# A minibinder interface on a cyanobacterial DUF1257 protein

A lone tyrosine is the only aromatic residue at this site on the target, a DUF1257 domain-containing protein from Cyanobacteriota. It lies on a long helix that leads through a loop into an exposed strand. Nothing here is tested at the bench: all structures and effects on binding are computed.

Target sequence: MSHFSTLRTKVTDAAILTSALNDLGISVQTDADVRGYNGQQIRADIVAVLEGEYDLGWSQNADGSFDLIADLWGVAKRHNQTELINSINQKYAINKTLSEVKRTGLNNANVSLVLQ

Starting 73-residue minibinder: MKDKDKKPDLKLTLRWKDSKTYGSPSDYTFQLIIEASDEEDREKLKKLVQKVKSFLSSNGFTILKEEIEEKEK

A model of the two together, with the target as the first chain:
């Protein structure tokens, strides 16, 4: 009774998303299949290969944003899916922010980013 | 001479949280602090602030604090 859901996200930078997944210790594949219920698979541009039998995928839309594609009920069997997705989004935001700071090319500035 | 010796430091403080983690115990906040004393860096910092705010808001984060201070050091 589970199947793939597609959820719009605000992710627009594949490299930053990949770096976020890597920082969380999650294996990443590109142009690969997302594992779902009953051996079902669907192709995605970026795949987070999770422990267990279910993955998370992201596929880019025409406007540059990514949709999240997953059997979230299946993912929830081994993971707290809400905490996992929130962690990915938070790390994406951190890495994107730091990337923008770096691209700005500050000459003599002190930069601090703190999690509270 | 005094104006040259008293170029102010510009301090950005930006604090945000993920709106979707509201409540608890996953109620994390993040704080970015940048202190820039170079005149060129001060102008770059102002532009950077707007880019980061726009990105965070678009990605479902709530800006809790944005403060830009000029302080003499």
């Amino acid at each position: 009774m589970s199947h793939f859901s597609t959820l719009r996200t605000k992710v627009t930078d594949a490299a930053i998303l990949t770096s976020a997944l890597n920082d969380l210790g999650i294996s990443v594949q590109t142009d690969a299949d997302v594992r779902g219920y009953n051996g079902q698979q669907i192709r995605a541009d970026i795949v987070a290969v999770l422990e267990g039998e279910y993955d998370l995928g992201w596929s880019q839309n025409a406007d540059g944003s990514f949709d999240l594609i997953a059997d979230l009920w299946g993912v929830a069997k081994r993971h707290n899916q809400t905490e996992l997705i929130n962690s990915i989004n938070q790390k994406y935001a951190i890495n994107k922010t730091l990337s923008e700071v770096k691209r700005t090319g500050l000459n003599n500035a002190n930069v601090s980013l703190v999690l509270q | 001479m005094k104006d040259k010796d008293k170029k102010p430091d510009l301090k950005l403080t930006l604090r945000w949280k993920d709106s979707k983690t509201y409540g608890s115990p996953s109620d994390y906040t993040f704080q970015l602090i940048i202190e820039a004393s170079d005149e060129e860096d001060r102008e770059k910092l102002k532009k950077l602030v707007q880019k980061v705010k726009s990105f965070l808001s678009s990605n479902g984060f709530t800006i809790l604090k944005e403060e830009i201070e000029e302080k003499e050091k």

The binder's second strand, from T29 to E35, pairs with the target strand from Q116 to N110, while its helix lies along the target helix. Replacements always refer to the binder, and each mutant is compared with the template, the best design so far.

## The binder helix and adjoining strand

Binding with L48->A + S58->E + N59->F is predicted to improve, and this mutant becomes the template. At the end of the binder helix, N59 meets only target K10, whereas F59 also reaches V11, N89, Y92 and A93. A48 trades target E100 and V101 for T104, and position 58 still grazes target K10. The ring filling a hollow is the likeliest benefit, although its effect is not isolated.

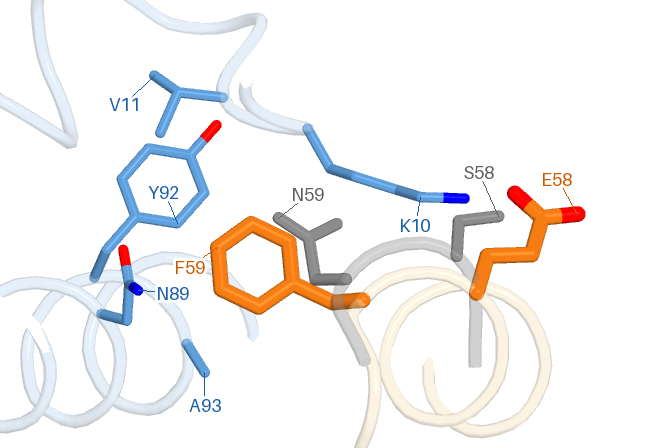
N59->F and S58->E near target K10, V11 and Y92, with old side chains gray, new ones orange and target residues blue. Only one of the repeated predictions is pictured each time, with dashes for its possible hydrogen bonds; some don't hold up in repeat predictions, and the text doesn't count them.

Binding is next modelled for I34->Y + K44->R + F55->H, which hurts it greatly. The bulkier strand residue Y34 leaves target V101 and V111 for L106 and A109. On the helix, R44 loses the hydrogen bond to the target G105 backbone, and H55 gives up target Y92 and A93. The binder also shifts, suggesting a poor fit that cannot be assigned to one replacement.

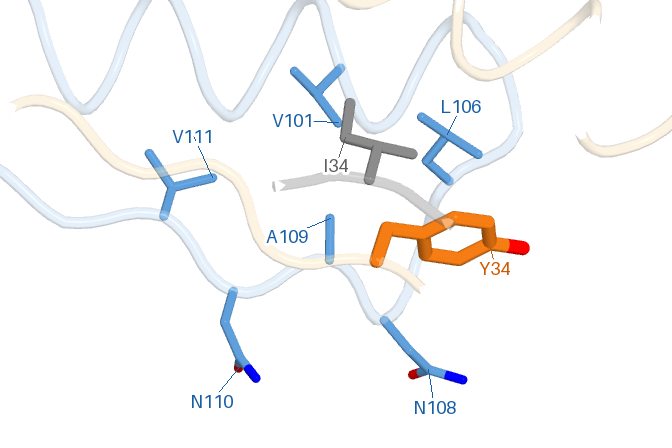
I34->Y among target V101, L106, A109 and V111.

For K44->T alone, predicted affinity falls below the template's. Threonine keeps contact with target T104 but is apparently too short to donate lysine's hydrogen bond to the target G105 backbone.

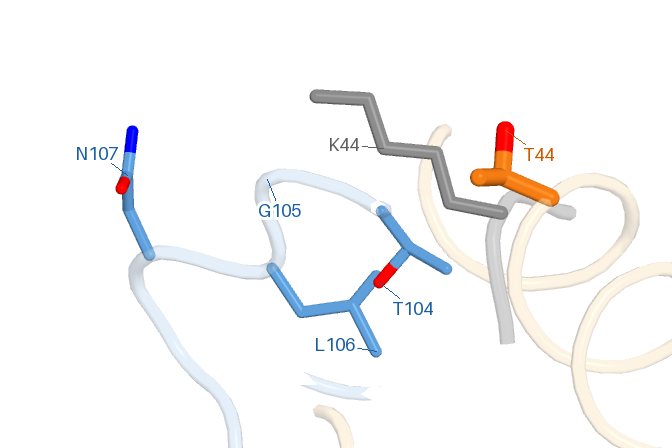
K44->T beside target T104, G105, L106 and N107.

Binding with T29->H is expected to hold, and the template stays unchanged. Both residues pair with target Q116 through the backbone, which probably explains the tolerance. Binder Q31 loses its contact with that glutamine at no evident cost.

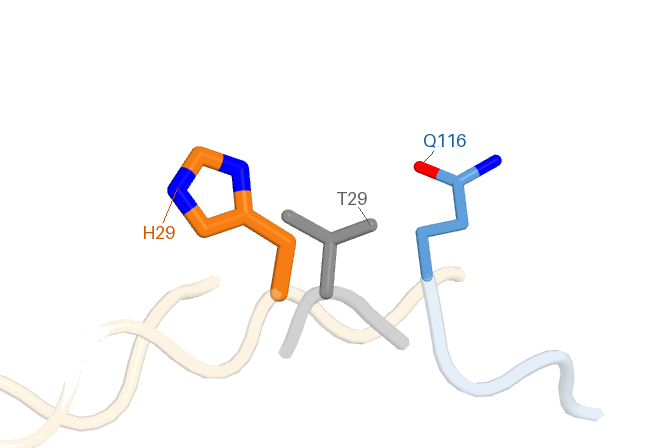
T29->H opposite target Q116.

Modelling E40->T + F55->L + F59->V shows severe harm to binding. V59 merely brushes target K10, vacating the hollow, and L55 leaves target Y92 and A93. T40 loses a faint contact with target N107, and binder K44 releases target T104 and G105. The smaller aliphatic side chains seem unable to cover the surface that the rings occupy.

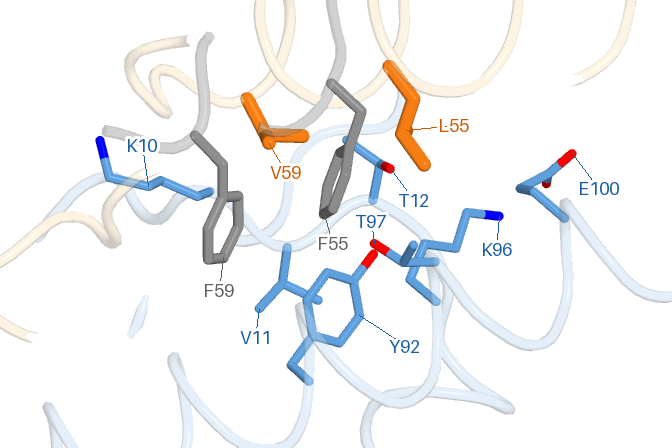
F59->V and F55->L near target K10, Y92, K96 and E100.

With I33->L, computed affinity is about that of the template, and the replacement is not adopted. The backbone hydrogen bond to target S112 persists, as expected of a conservative exchange at a position that contacts the target through its main chain.

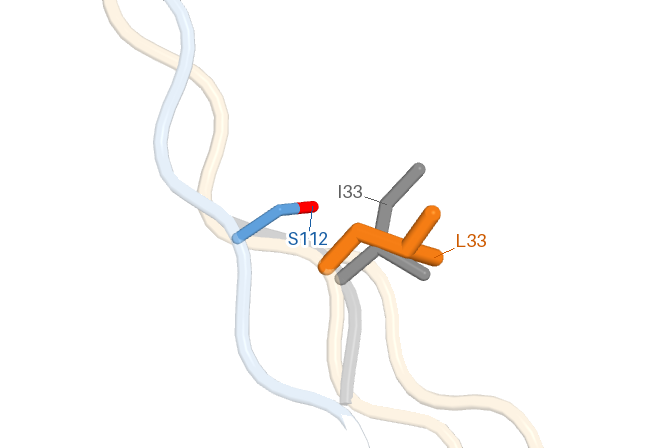
I33->L opposite target S112.

Binding with Q31->T + I33->S + A48->Q is predicted to worsen. The strands stay paired and Q48 gains a hydrogen bond to the target E100 backbone, but T31 no longer rests against target Q116, and binder W16 leaves target L113. The lost packing may outweigh the new polar contact.

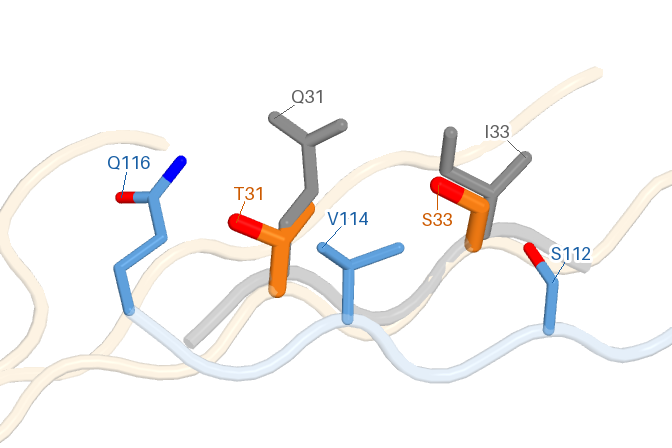
Q31->T and I33->S along target S112, V114 and Q116.

Binding is computed for F55->D, which weakens it sharply. Phenylalanine covers target Y92, A93 and K96, whereas aspartate keeps only K96 and brings a negative charge close to target E100. Lost nonpolar contact and repulsion probably both contribute. The histidine and leucine mutants at this position also lose target Y92 and A93.

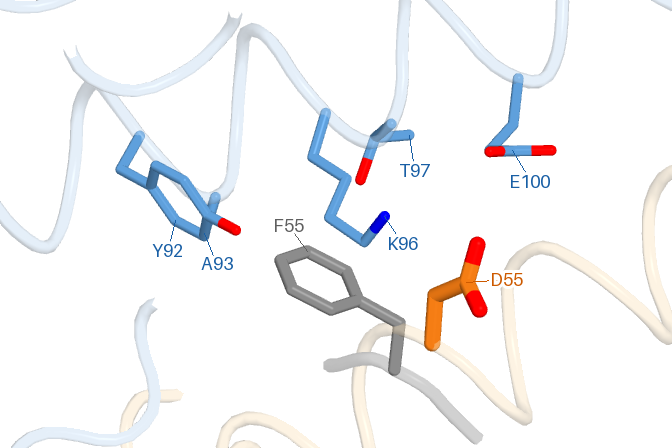
F55->D facing target Y92, A93, K96 and E100.

For E35->A + E40->S + E58->Q, predicted affinity is diminished. A35 still pairs with target N110, S40 loses a marginal contact with target N107, and the Q58 backbone gains a hydrogen bond to target K10. These local changes do not clearly explain the result, though binder W16 and F30 also lose target L113 and I94, respectively.

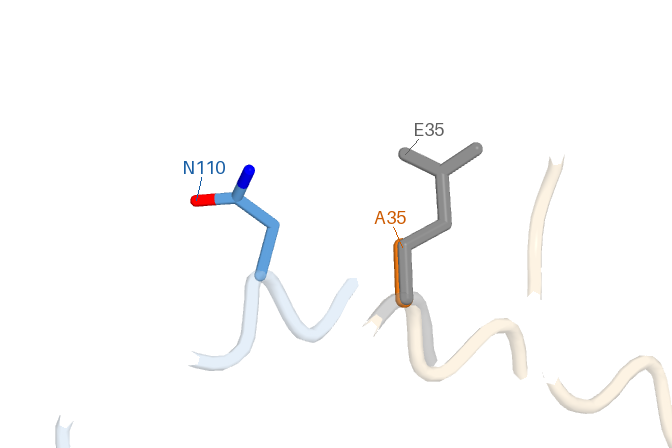
E35->A opposite target N110.

## The flanking loops and interface core

Binding with Y22->K + P25->N + A36->V improves in the prediction, and all three replacements enter the template. In the loop before the pairing strand, P25 has no stable target contact, whereas N25 hydrogen-bonds to target S87 and the E83 backbone. K22 gives up tyrosine's contact with target T82, while V36, at the strand's far end, settles against target A109. Either the polar contacts or the added packing could account for the gain.

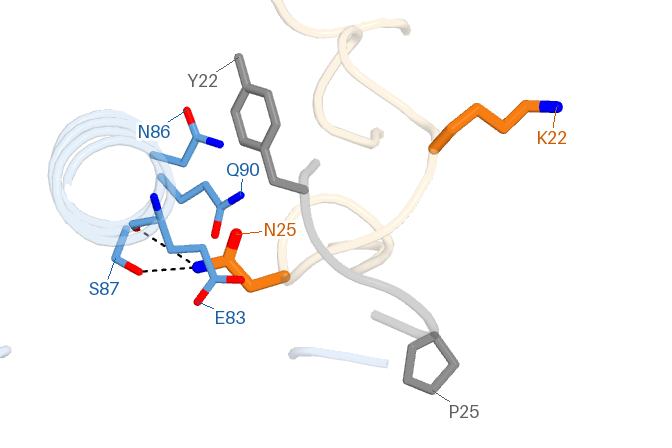
Y22->K and P25->N near target E83, N86 and S87, with the old binder overlaid on the new pose.

Binding is evaluated for S24->K + Q31->N + D41->G, which is predicted to hurt it. D41 lies against target L106 and N107 and hydrogen-bonds to the backbone of N107 and N108. Glycine removes this anchor and may also loosen the binder helix. The shorter N31 loses target Q116, and K24 only skims the target helix.

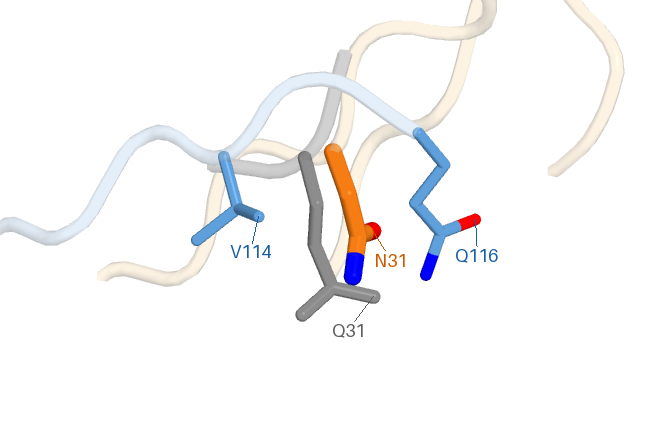
Q31->N beside target V114 and Q116.

With N25->L + L32->Y + K44->H, modelled affinity drops far below the template's. L25 exchanges the hydrogen bonds to target E83 and S87 for contact with Q90, and H44 bonds to the backbone of target T104 instead of G105. Y32 keeps target L113 and adds hydrogen bonds to T97 and the I94 backbone, but may crowd the space between the target's helix and strand. The new bonds evidently do not offset the combined disruption.

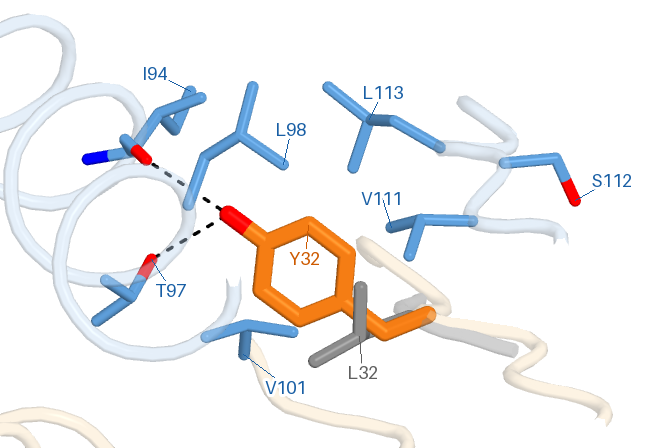
L32->Y among target I94, T97, V111 and L113.

Binding with Q31->R + E58->K + F61->V is expected to worsen. R31 preserves glutamine's contacts, and K58 stays at the fringe of target K10, now with a like charge. Just past the binder helix, F61 covers target Q90 and A93, which valine fails to reach, and neighbouring F59 loses target V11. Removal of the ring is the most plausible cause.

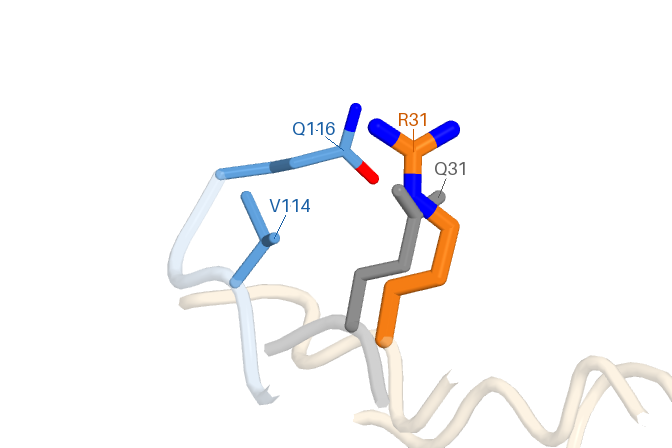
Q31->R beside target V114 and Q116.

Modelling I34->G alone shows a large loss of binding. Isoleucine bridges target V101 on the helix and V111 on the strand, while glycine makes only glancing contact with target N110 and V111. Binder W16 and Y28 also lose their hold on the target strand. An empty hydrophobic space and a more flexible strand are both likely costs.

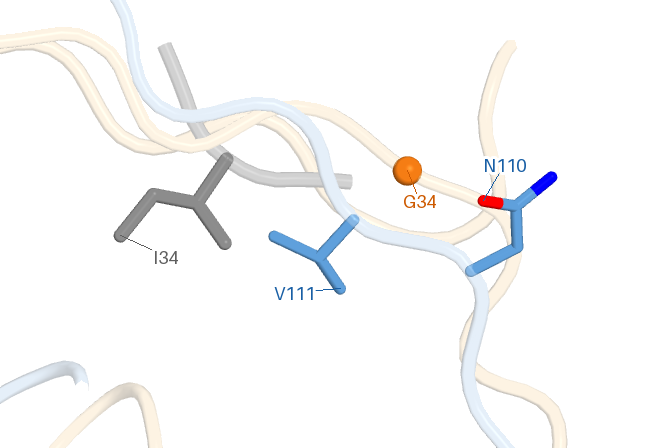
I34->G near target N110 and V111, with the old binder overlaid on the new pose.

For S26->T, predicted affinity rises, and the mutant becomes the template. In the binder loop, serine scarcely reaches target N86 and Q90. Threonine nestles against target E83 and N86, hydrogen-bonds to N86, and bonds to Q90 through its own backbone. Binder T21 and N25 gain contacts too, suggesting that the added methyl group helps seat the loop.

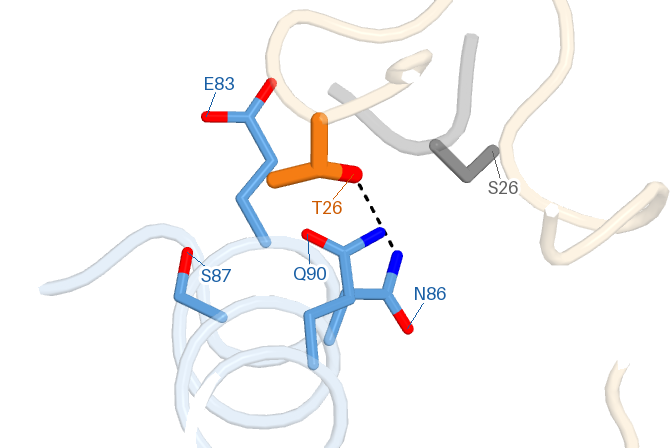
S26->T beside target E83, N86, S87 and Q90.

Binding with D18->P + D27->I + L45->Q is predicted to worsen greatly. None of these positions makes more than slight target contact before or after, so direct interactions explain little. Binder T21 and N25 lose target N86 and E83, respectively. The loop replacements may distort the loop, and polar Q45 may unsettle packing around the helix.

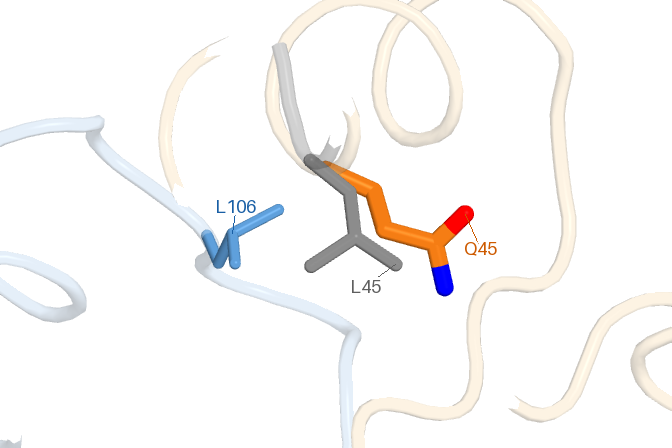
L45->Q near target L106.

## The complete interface

The best design carries Y22->K + P25->N + S26->T + A36->V + L48->A + S58->E + N59->F. It is predicted to bind far better than the starting design, and its interface is modelled with confidence.

Final sequence: MKDKDKKPDLKLTLRWKDSKTKGSNTDYTFQLIIEVSDEEDREKLKKAVQKVKSFLSEFGFTILKEEIEEKEK

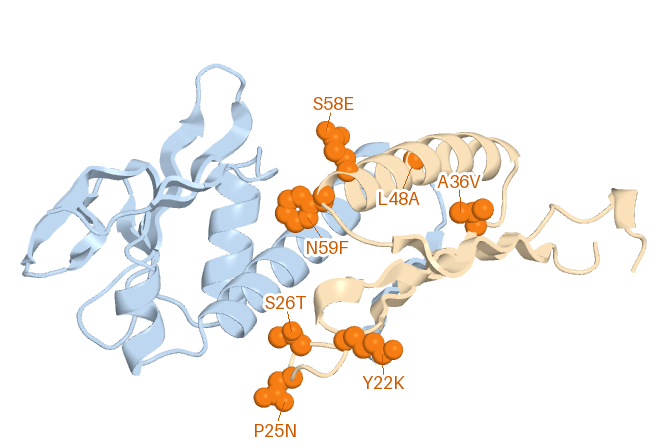
The final complex, with the target pale blue, the binder pale orange and side chains that differ from the start as orange spheres.

The predictions favor a binder strand that pairs with target N110 to Q116 through positions 29, 31, 33 and 35, with histidine tolerated at 29 and leucine at 33. Between these, hydrophobic F30, L32 and especially I34 supply the packing. Along the target helix, they favor phenylalanines at binder positions 55, 59 and 61, gathered around target Y92 and A93, although only F55 is tested alone.

At the edges, the preferred side chains are polar: binder K44 and probably D41 to engage the backbone of the target loop, and T26, probably with N25, to hydrogen-bond near target E83 and N86. The predictions argue against an acid at binder position 55, glycine at 34 and a short side chain at 44. Less certainly, because the evidence comes from combined replacements, they also disfavor shrinking the aromatic cluster, putting tyrosine at 32 or 34, and reshaping the loop that carries N25 and T26.